# Tuning a nanobody against bacterial ribosomal protein bS6

Target, small ribosomal subunit protein bS6: MPLYETMLIARQDLSPAQVDELAAGYAKIITDGDGTVLKTDNWGLKTLGYRIQKNKKGHYVLFNFDTQSPALLEMERLMRLSEDVLRYISVKVDAFAVEEEEPETTDEKKEAA

Starting nanobody (VHH): QVQLVESGGGLVQAGGSLRLSCAASRRTLSNYAMAWFRQAPGKEREFVAKIRWLIGLTTYGDSVKGRFTISRDKGKNTVYLQMDSLKPEDTAVYYCAAAGPFIRRVRESNVLYWGQGTQVTVSS

Predicted complex (target, then binder):
């Protein structure tokens, strides 16, 4: 199945719990469409490089999906209708980027492999 | 796939400015996070700046914050690094790099495409 990275940017006044619930709802749309949610990564509240609908900040949530496009398109349709979603962007990818989880914060990060 | 070509390097006096360019061919840069790295002689490559085009985020290394600005020109498929208040310690080969569109941290290990580099020399 195709692989997608989807970034969801949610309005700034949501609580972390509300963001988690929103993300889980969109993930369920993918799984209901026989897709797989490989990662849900909440980046937290970030200052936008440019404003979206008068918002200066947004909650960023990254999804990794293994799904066919109809499930993805349905999820995006619902995101477009939501008043909680400022922006969403999906990109079809050949492979997901490997991110090291917070290791013990050693100088290894600075050494780069 | 993507071919990256840097330009704009050269010799400049301390306190001066340069603008580096990174032009892409064969593919649009819109689906990539774009970054600049630099490598001084005898040192490891060092992250300088990145721009994640699709999500509007920019990030700078501590040693260049406030002096360097990364930007893009969608019409020319080009990423720029404006370098102001240059210091001799900024002397290095500067590399353009492309990584996944939503990567949190760009590291040498997760760069997809490298440019060949452009030399910047800052004299005192």
């Amino acid at each position: 199945m195709p692989l997608y990275e989807t970034m969801l940017i949610a309005r700034q006044d949501l609580s972390p719990a509300q963001v988690d619930e929103l993300a889980a709802g969109y993930a369920k749309i993918i799984t209901d469409g026989d897709g797989t949610v490989l990662k849900t990564d909440n980046w937290g509240l970030k200052t936008l490089g440019y404003r979206i609908q008068k918002n200066k900040k947004g909650h960023y949530v990254l999804f990794n999906f293994d799904t066919q496009s109809p499930a993805l398109l349905e999820m995006e349709r619902l995101m477009r209708l939501s008043e909680d979603v400022l922006r969403y962007i999906s990109v079809k990818v050949d492979a997901f980027a490997v991110e090291e989880e917070e290791p013990e914060t050693t100088d290894e990060k600075k050494e780069a492999a | 796939q993507v071919q990256l070509v840097e330009s704009g390097g050269g010799l400049v006096q301390a306190g001066g400015s340069l603008r580096l360019s990174c032009a892409a061919s064969r593919r649009t840069l819109s689906n990539y996070a774009m970054a600049w790295f630099r490598q001084a002689p005898g040192k490891e490559r060092e992250f300088v700046a990145k721009i994640r085009w699709l999500i509007g985020l920019t990030t700078y290394g501590d040693s260049v914050k406030g002096r360097f600005t990364i930007s893009r020109d969608k019409g020319k498929n080009t990423v720029y690094l404006q370098m102001d208040s240059l210091k001799p310690e900024d002397t290095a080969v500067y590399y353009c790099a492309a990584a996944g569109p939503f990567i949190r941290r760009v590291r040498e290990s997760n760069v997809l495409y490298w440019g060949q580099g452009t030399q910047v020399t800052v004299s005192s």

The site on bS6 is a set of strands presenting Met7, Trp43, Tyr60, Leu62, Ile89 and Val91 among charged residues such as Glu5, Asp41 and Arg87. It also takes in the target's loop around Gly49 and its glutamate-rich tail.

All structures and binding outcomes here are computational predictions, not measurements. Numbering is sequential along each chain, with no antibody scheme. Every replacement is in the nanobody and is compared with the reference, meaning the best design so far. At first that is the starting sequence, which cannot be placed reliably on bS6.

## CDR3 and CDR2 at the target's strands

Trial 1, Phe102→Leu in CDR3, is predicted to impair binding. Neither version has a dependable binding mode, so contacts cannot explain the difference, and Phe102 stays.

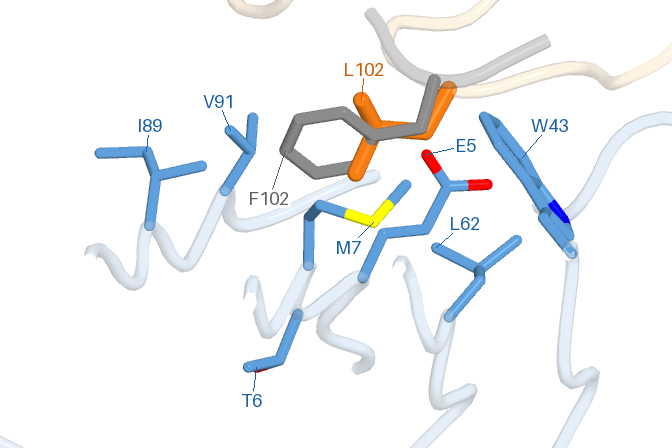
Phe102→Leu, with the old side chain in gray, the new one in orange and target residues, including Met7, Leu62 and Val91, in blue. Here and below, any dashes link polar atoms that lie close in one sampled model; some don't hold up in repeat predictions, and the text doesn't count them.

In trial 2, Arg52→Gln in CDR2 increases predicted affinity. The nanobody now adopts a defined pose, with Gln52 against the target's Trp43. A shorter, neutral side chain may be easier to accommodate here, though there is no trustworthy arginine pose for comparison. This design becomes the reference.

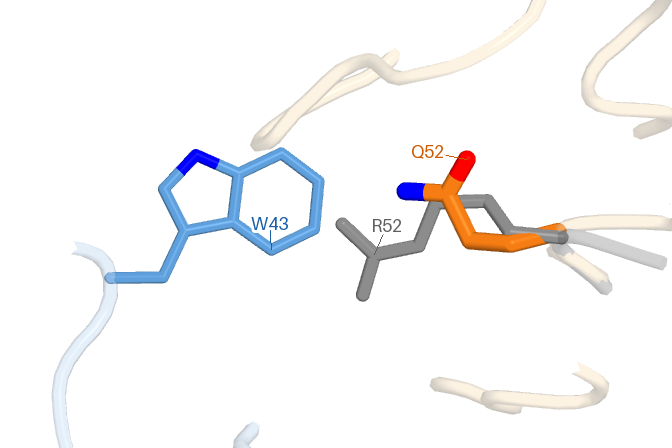
Arg52→Gln beside target Trp43.

Trial 3, Pro101→Arg, leaves predicted binding about the same. Proline rests on target Glu5, Val91 and Val93; arginine keeps Val91 and forms a salt bridge with Glu5. However, binder Leu54 loses its backbone hydrogen bond to target Arg87, and binder Phe102 leaves target Ile89 and Val91. The gain and losses plausibly cancel, and Pro101 is retained.

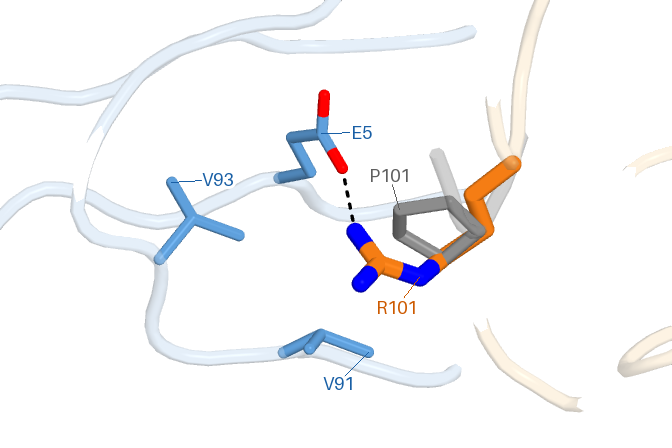
Pro101→Arg with target Glu5, Val91 and Val93.

With Leu57→Ser in trial 4, the modelled interaction gets weaker. This CDR2 leucine lies against target Trp43, Lys46, Tyr60 and Ala113, whereas serine finds no lasting partner and the nanobody shifts. Serine is probably too small and polar to cover that surface.

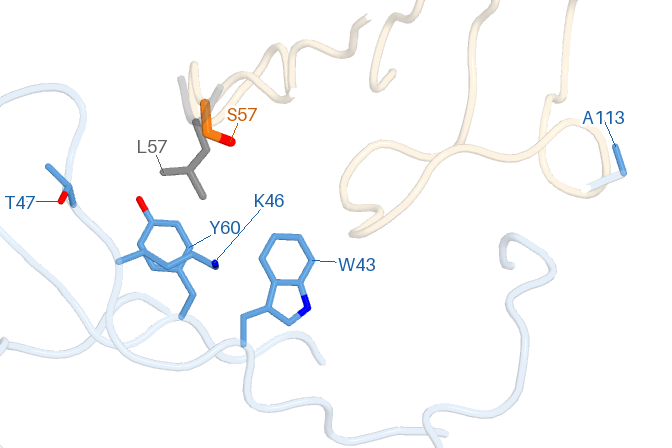
Leu57→Ser near target Trp43, Lys46, Tyr60 and Ala113.

Trial 5, Pro101→Val/Phe102→Arg, gives a much poorer predicted binder. Phe102 had been nestled among target Glu5, Met7, Trp43, Leu62, Ile89 and Val91, and now no reliable pose remains. Putting a charge into that largely nonpolar patch is a likely cause, but losing proline's restraint on the loop could also matter.

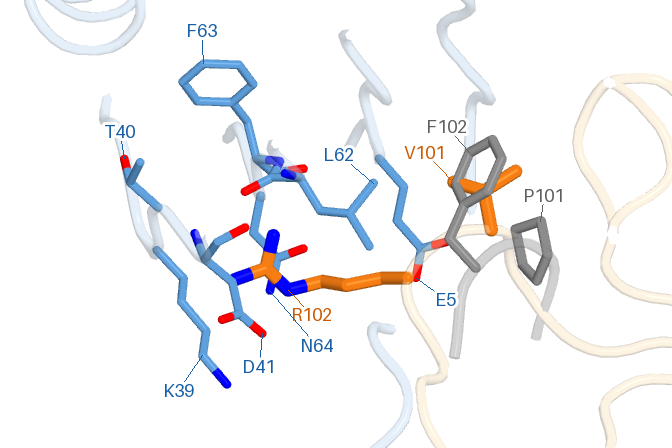
Pro101→Val/Phe102→Arg with target residues including Glu5, Asp41 and Leu62.

Predicted affinity decreases in trial 6, Ile55→Met. Methionine keeps isoleucine's contacts with target Met7 and Tyr60 and adds Ile9 and Ile89, while binder Ile103 and Arg104 pick up target Glu99. These gains do not explain the result. One possibility is that flexible methionine costs more to hold still than branched isoleucine.

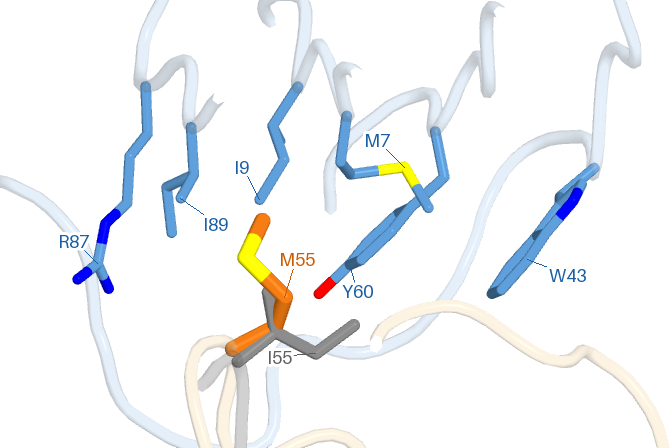
Ile55→Met among target Met7, Ile9, Tyr60 and Ile89.

Trial 7, Leu54→Phe/Arg107→Lys, is predicted to be severely damaging. In the reference, Leu54 touches target Ile89 and hydrogen-bonds through its backbone to target Arg87, while Arg107 in CDR3 has no steady partner. The variant cannot be placed with confidence. The bulkier ring at 54 is the more obvious suspect, but neither replacement is tested alone.

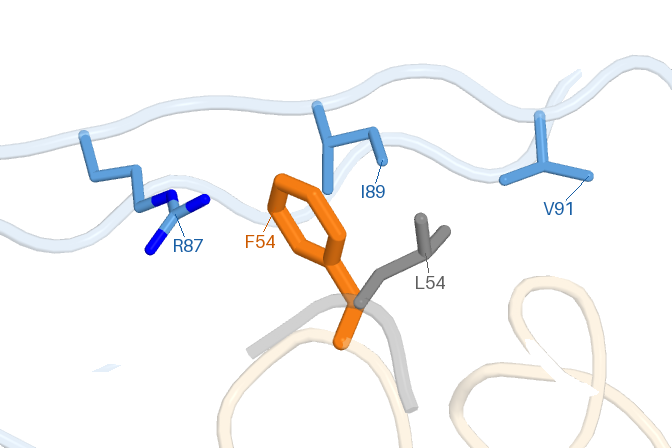
Leu54→Phe with target Arg87, Ile89 and Val91.

Leu54→Ile/Ile55→Val, in trial 8, also makes the modelled interaction much weaker. The original pair covers target Ile89, Met7 and Tyr60, and the new pair yields no convincing pose. Both replacements preserve hydrophobicity, which suggests that this stretch of CDR2 is sensitive to branching or reach.

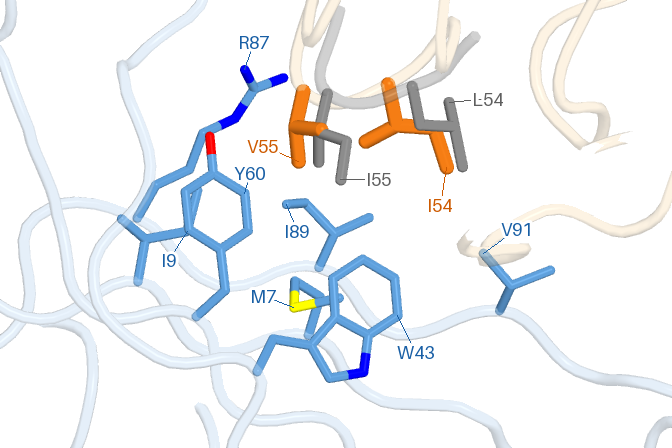
Leu54→Ile/Ile55→Val near target Met7, Tyr60, Arg87 and Ile89.

## The CDR3 arginines and the target's Gly49 loop

Trial 9, Thr58→Phe/Arg104→Thr, is predicted to impair binding. Arg104 had a salt bridge to target Asp41, a hydrogen bond to the backbone of Asn42 and packing against Trp43; threonine only grazes Trp43. In CDR2, Thr58 merely brushed target Ala113, while Phe58 settles on target Gly49 and Tyr50.

The pose moves, giving binder Trp53 and Ile55 backbone hydrogen bonds to target Tyr50 and Tyr60, respectively, but taking binder Gln52 and Phe102 off target Trp43. The losses seem to outweigh the gains, although the two replacements cannot be judged separately.

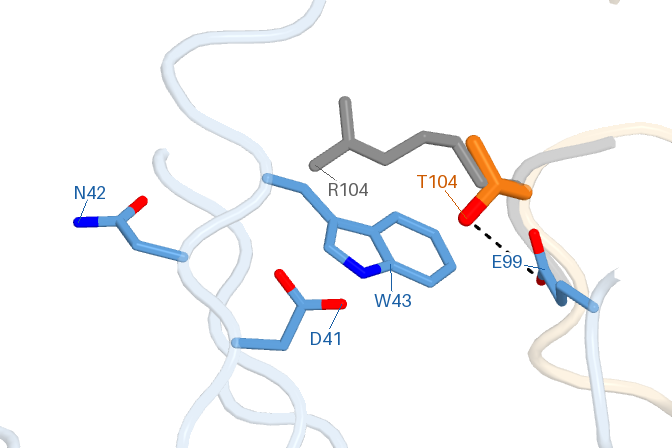
Arg104→Thr with target Asp41, Asn42, Trp43 and Glu99.

In trial 10, Arg105→Leu produces a poorer predicted binder. Arginine lies against Lys110 in the target's tail despite their like charges. Leucine removes that repulsion but makes no persistent contact, so keeping hold of the tail may matter more.

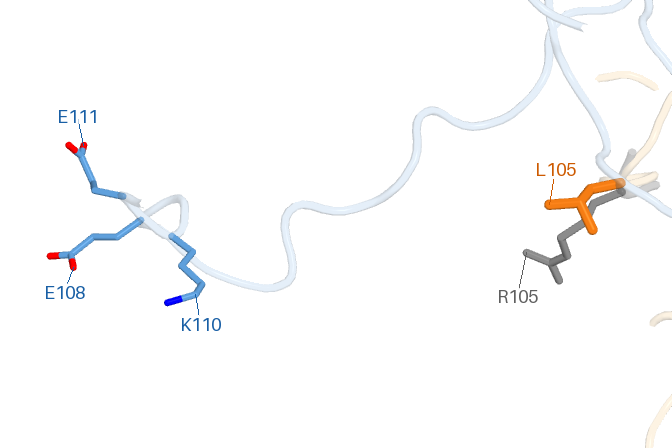
Arg105→Leu near target Glu108, Lys110 and Glu111.

Trial 11, Gly56→Ile in CDR2, is predicted to improve binding greatly. Glycine hardly reaches target Gly49. Isoleucine forms a backbone-to-backbone hydrogen bond with it and fits against target Gly49, Tyr50, Ile52 and Arg87. It probably fills vacant space while restricting a flexible backbone.

Elsewhere, binder Phe47 and Lys50 gain contact with target Glu111, and binder Ile55 with target Trp43. Binder Gln52, Leu54 and Leu57 give up target Trp43, Ile89 and Tyr60, respectively, so those contacts appear dispensable here. The reference now carries Gln52 and Ile56.

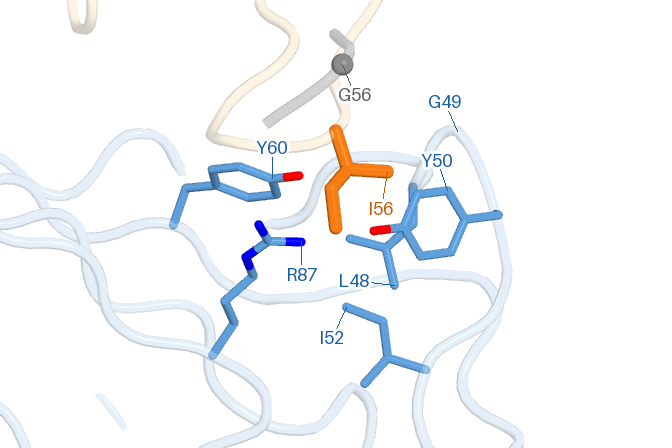
Gly56→Ile with target Gly49, Tyr50, Ile52 and Arg87.

## CDR3 between the strands and the acidic tail

Predicted affinity decreases sharply in trial 12, Phe102→Tyr/Ile103→Asn. In the reference, Phe102 sits on target Glu5, Met7, Leu62, Ile89 and Val91, and Ile103 on target Ala97 and Glu99. The variant has no well-defined pose. Both replacements add polar groups, which are costly to bury without partners, and either could be responsible.

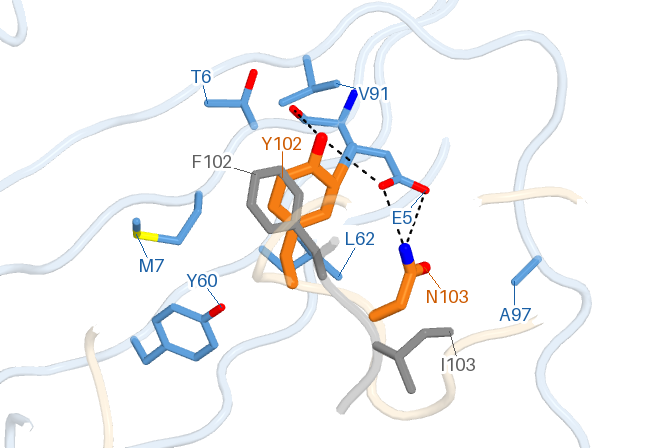
Phe102→Tyr/Ile103→Asn near target Met7, Leu62, Val91 and Ala97.

Trial 13, Arg105→Tyr, is predicted to be tolerated, with no clear gain. Arginine now touches target Glu102 and Glu111, with a backbone hydrogen bond to the latter. Tyrosine keeps only Glu102, and binder Thr59 loses target Ala112. Positive charge therefore seems optional at 105, where a large side chain with a polar end may suffice. The reference keeps Arg105.

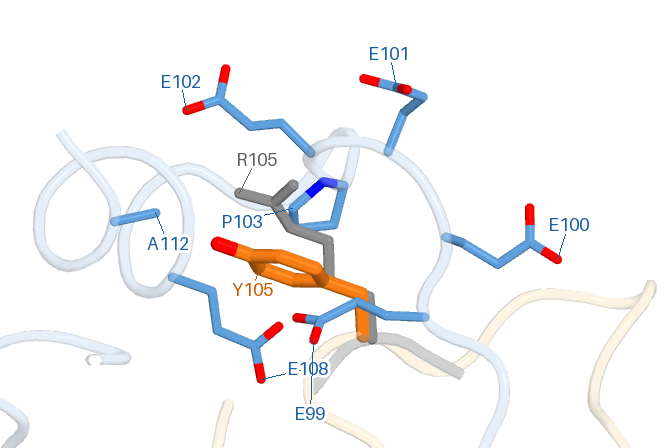
Arg105→Tyr with target tail residues including Glu102, Pro103 and Ala112.

Phe102→Pro, in trial 14, gives a far poorer predicted binder. The ring that covered target Met7, Leu62 and Val91 is gone, and so is any reliable pose. Proline has little reach and may also distort CDR3, particularly next to binder Pro101.

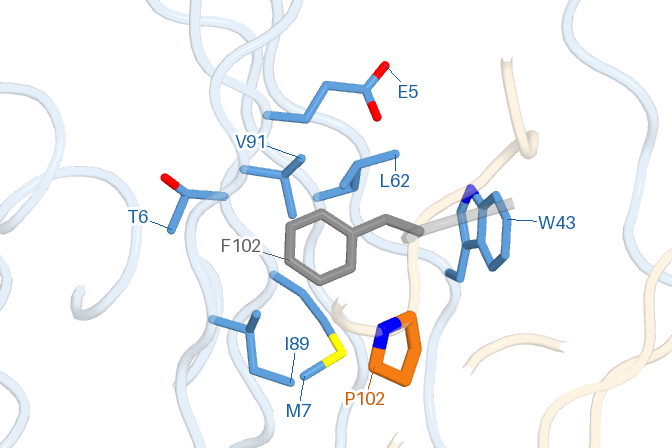
Phe102→Pro among target Met7, Leu62, Ile89 and Val91.

In trial 15, Phe102→His is likewise predicted to be very damaging. Histidine offers a flat ring for the same patch, yet the complex becomes uncertain. Because that ring is smaller and more polar, the result suggests that aromatic character alone is not enough.

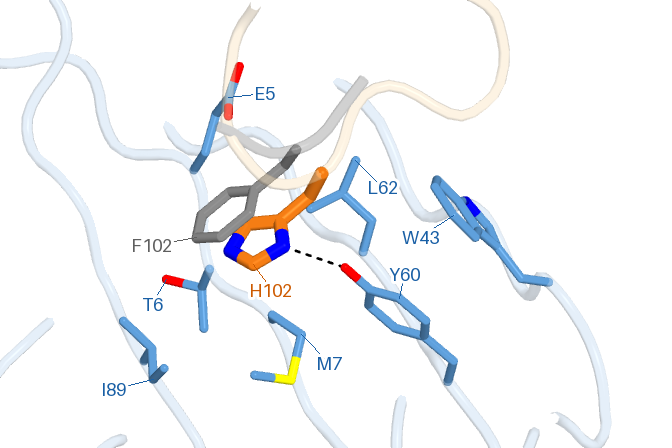
Phe102→His with target Met7, Trp43, Leu62 and Ile89.

## CDR2 beside target Lys46 and Tyr60

Trial 16, Leu57→Val, greatly weakens the modelled interaction. Leucine touches target Lys46 in this reference, while valine touches Tyr60 instead. Binder Thr59 leaves target Ala112, and binder Arg104 and Arg105 lose hydrogen bonds to target Trp43 and Glu111, respectively. A shorter side chain that branches closer to the backbone may alter how both loops sit.

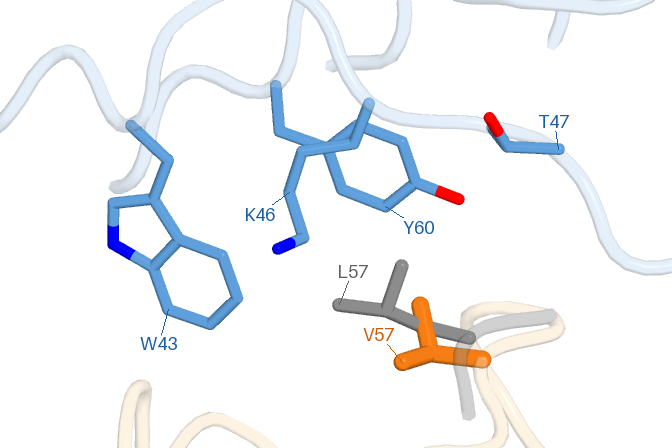
Leu57→Val near target Trp43, Lys46, Thr47 and Tyr60.

With Leu57→Asp in trial 17, predicted affinity decreases. Aspartate could in principle pair with target Lys46, but it holds no steady contact and the nanobody repositions. Binder Pro101 gains target Glu5 and Val93, and binder Phe102 gains target Trp43, while binder Phe47 and Lys50 release target Glu111, breaking the lysine's salt bridge. Since valine fares worse still, leucine's advantage probably involves length and shape as well as hydrophobicity.

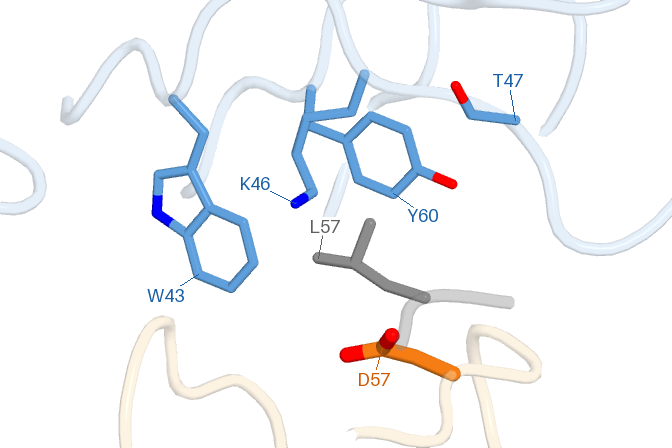
Leu57→Asp with target Trp43, Lys46, Thr47 and Tyr60.

## CDR1 and CDR3

Trial 18, Asn31→Arg/Phe102→Leu, is predicted to be advantageous. Position 31 in CDR1 has no lasting target contact before or after. Leu102 retains target Glu5, Met7, Leu62 and Val91 and exchanges Ile89 for Thr6. Binder Leu57 regains target Tyr60, while binder Thr59 loses target Ala112 and binder Arg104 loses its hydrogen bond to the backbone of target Trp43.

Leu102 alone was unfavorable in trial 1, before Gln52 and Ile56 were present. The changed background may suit it, or Arg31 may attract the acidic target from a distance; the contacts do not settle this. Both replacements enter the reference.

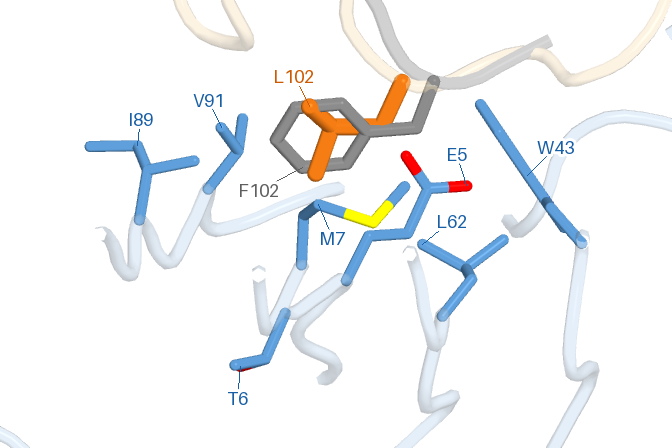
Phe102→Leu with target Glu5, Thr6, Met7, Leu62 and Val91.

Trial 19, Ser109→Gly in CDR3, makes essentially no difference to predicted binding. That fits a position where neither residue steadily engages the target, and Ser109 stays.

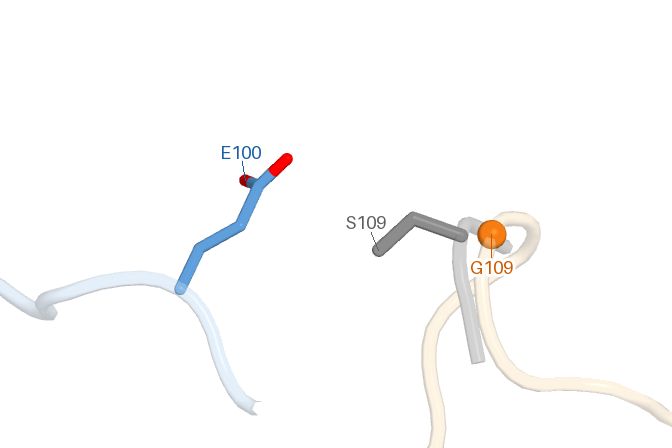
Ser109→Gly with target Glu100.

## The whole interface

The best design overall comes from trial 18 and carries Asn31→Arg/Arg52→Gln/Gly56→Ile/Phe102→Leu. It is a far better predicted binder than the start, with a confidently modelled interface.

Its sequence: QVQLVESGGGLVQAGGSLRLSCAASRRTLSRYAMAWFRQAPGKEREFVAKIQWLIILTTYGDSVKGRFTISRDKGKNTVYLQMDSLKPEDTAVYYCAAAGPLIRRVRESNVLYWGQGTQVTVSS

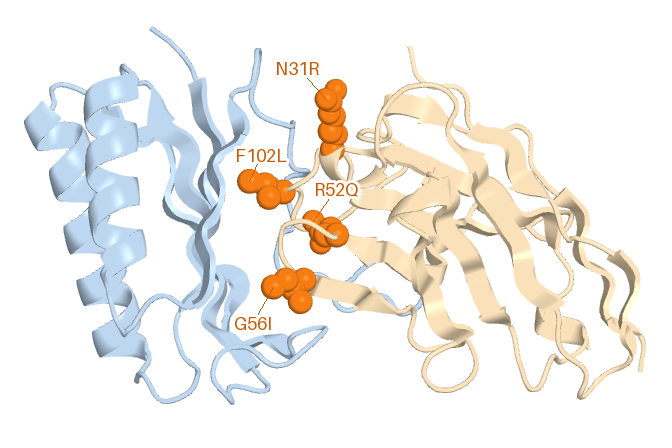
The whole final complex, with the target pale blue, the binder pale orange and side chains that differ from the start as orange spheres.

In CDR2, the predictions favor hydrophobic side chains of particular shapes. Binder Ile55 covers target Met7, Trp43 and Tyr60, Ile56 fits the target's Gly49 loop, and Leu57 reaches target Trp43, Lys46 and Tyr60. Backbone hydrogen bonds to target Gly49 and Tyr60 support this packing. Nearby in the binder, glutamine is preferred to arginine at 52, and Leu54 is worth keeping, although it is only ever changed alongside another residue.

In CDR3, they favor a sizeable nonpolar residue at 102 over target Met7, Leu62 and Val91, either phenylalanine or, in the final background, leucine. Around this core, binder Arg104 and Lys50 form salt bridges with target Asp41 and Glu111, respectively. The target's tail also meets the binder's framework Phe47 and its Ile103, Arg105, Val106 and Arg107, though contacts with such a probably flexible segment deserve caution.

The predictions argue against polar residues or proline at binder position 102, shorter side chains at 57, methionine at 55 and leucine at 105. They favor preserving the close fit of the hydrophobic core, since added contacts or a new salt bridge do not by themselves increase predicted affinity.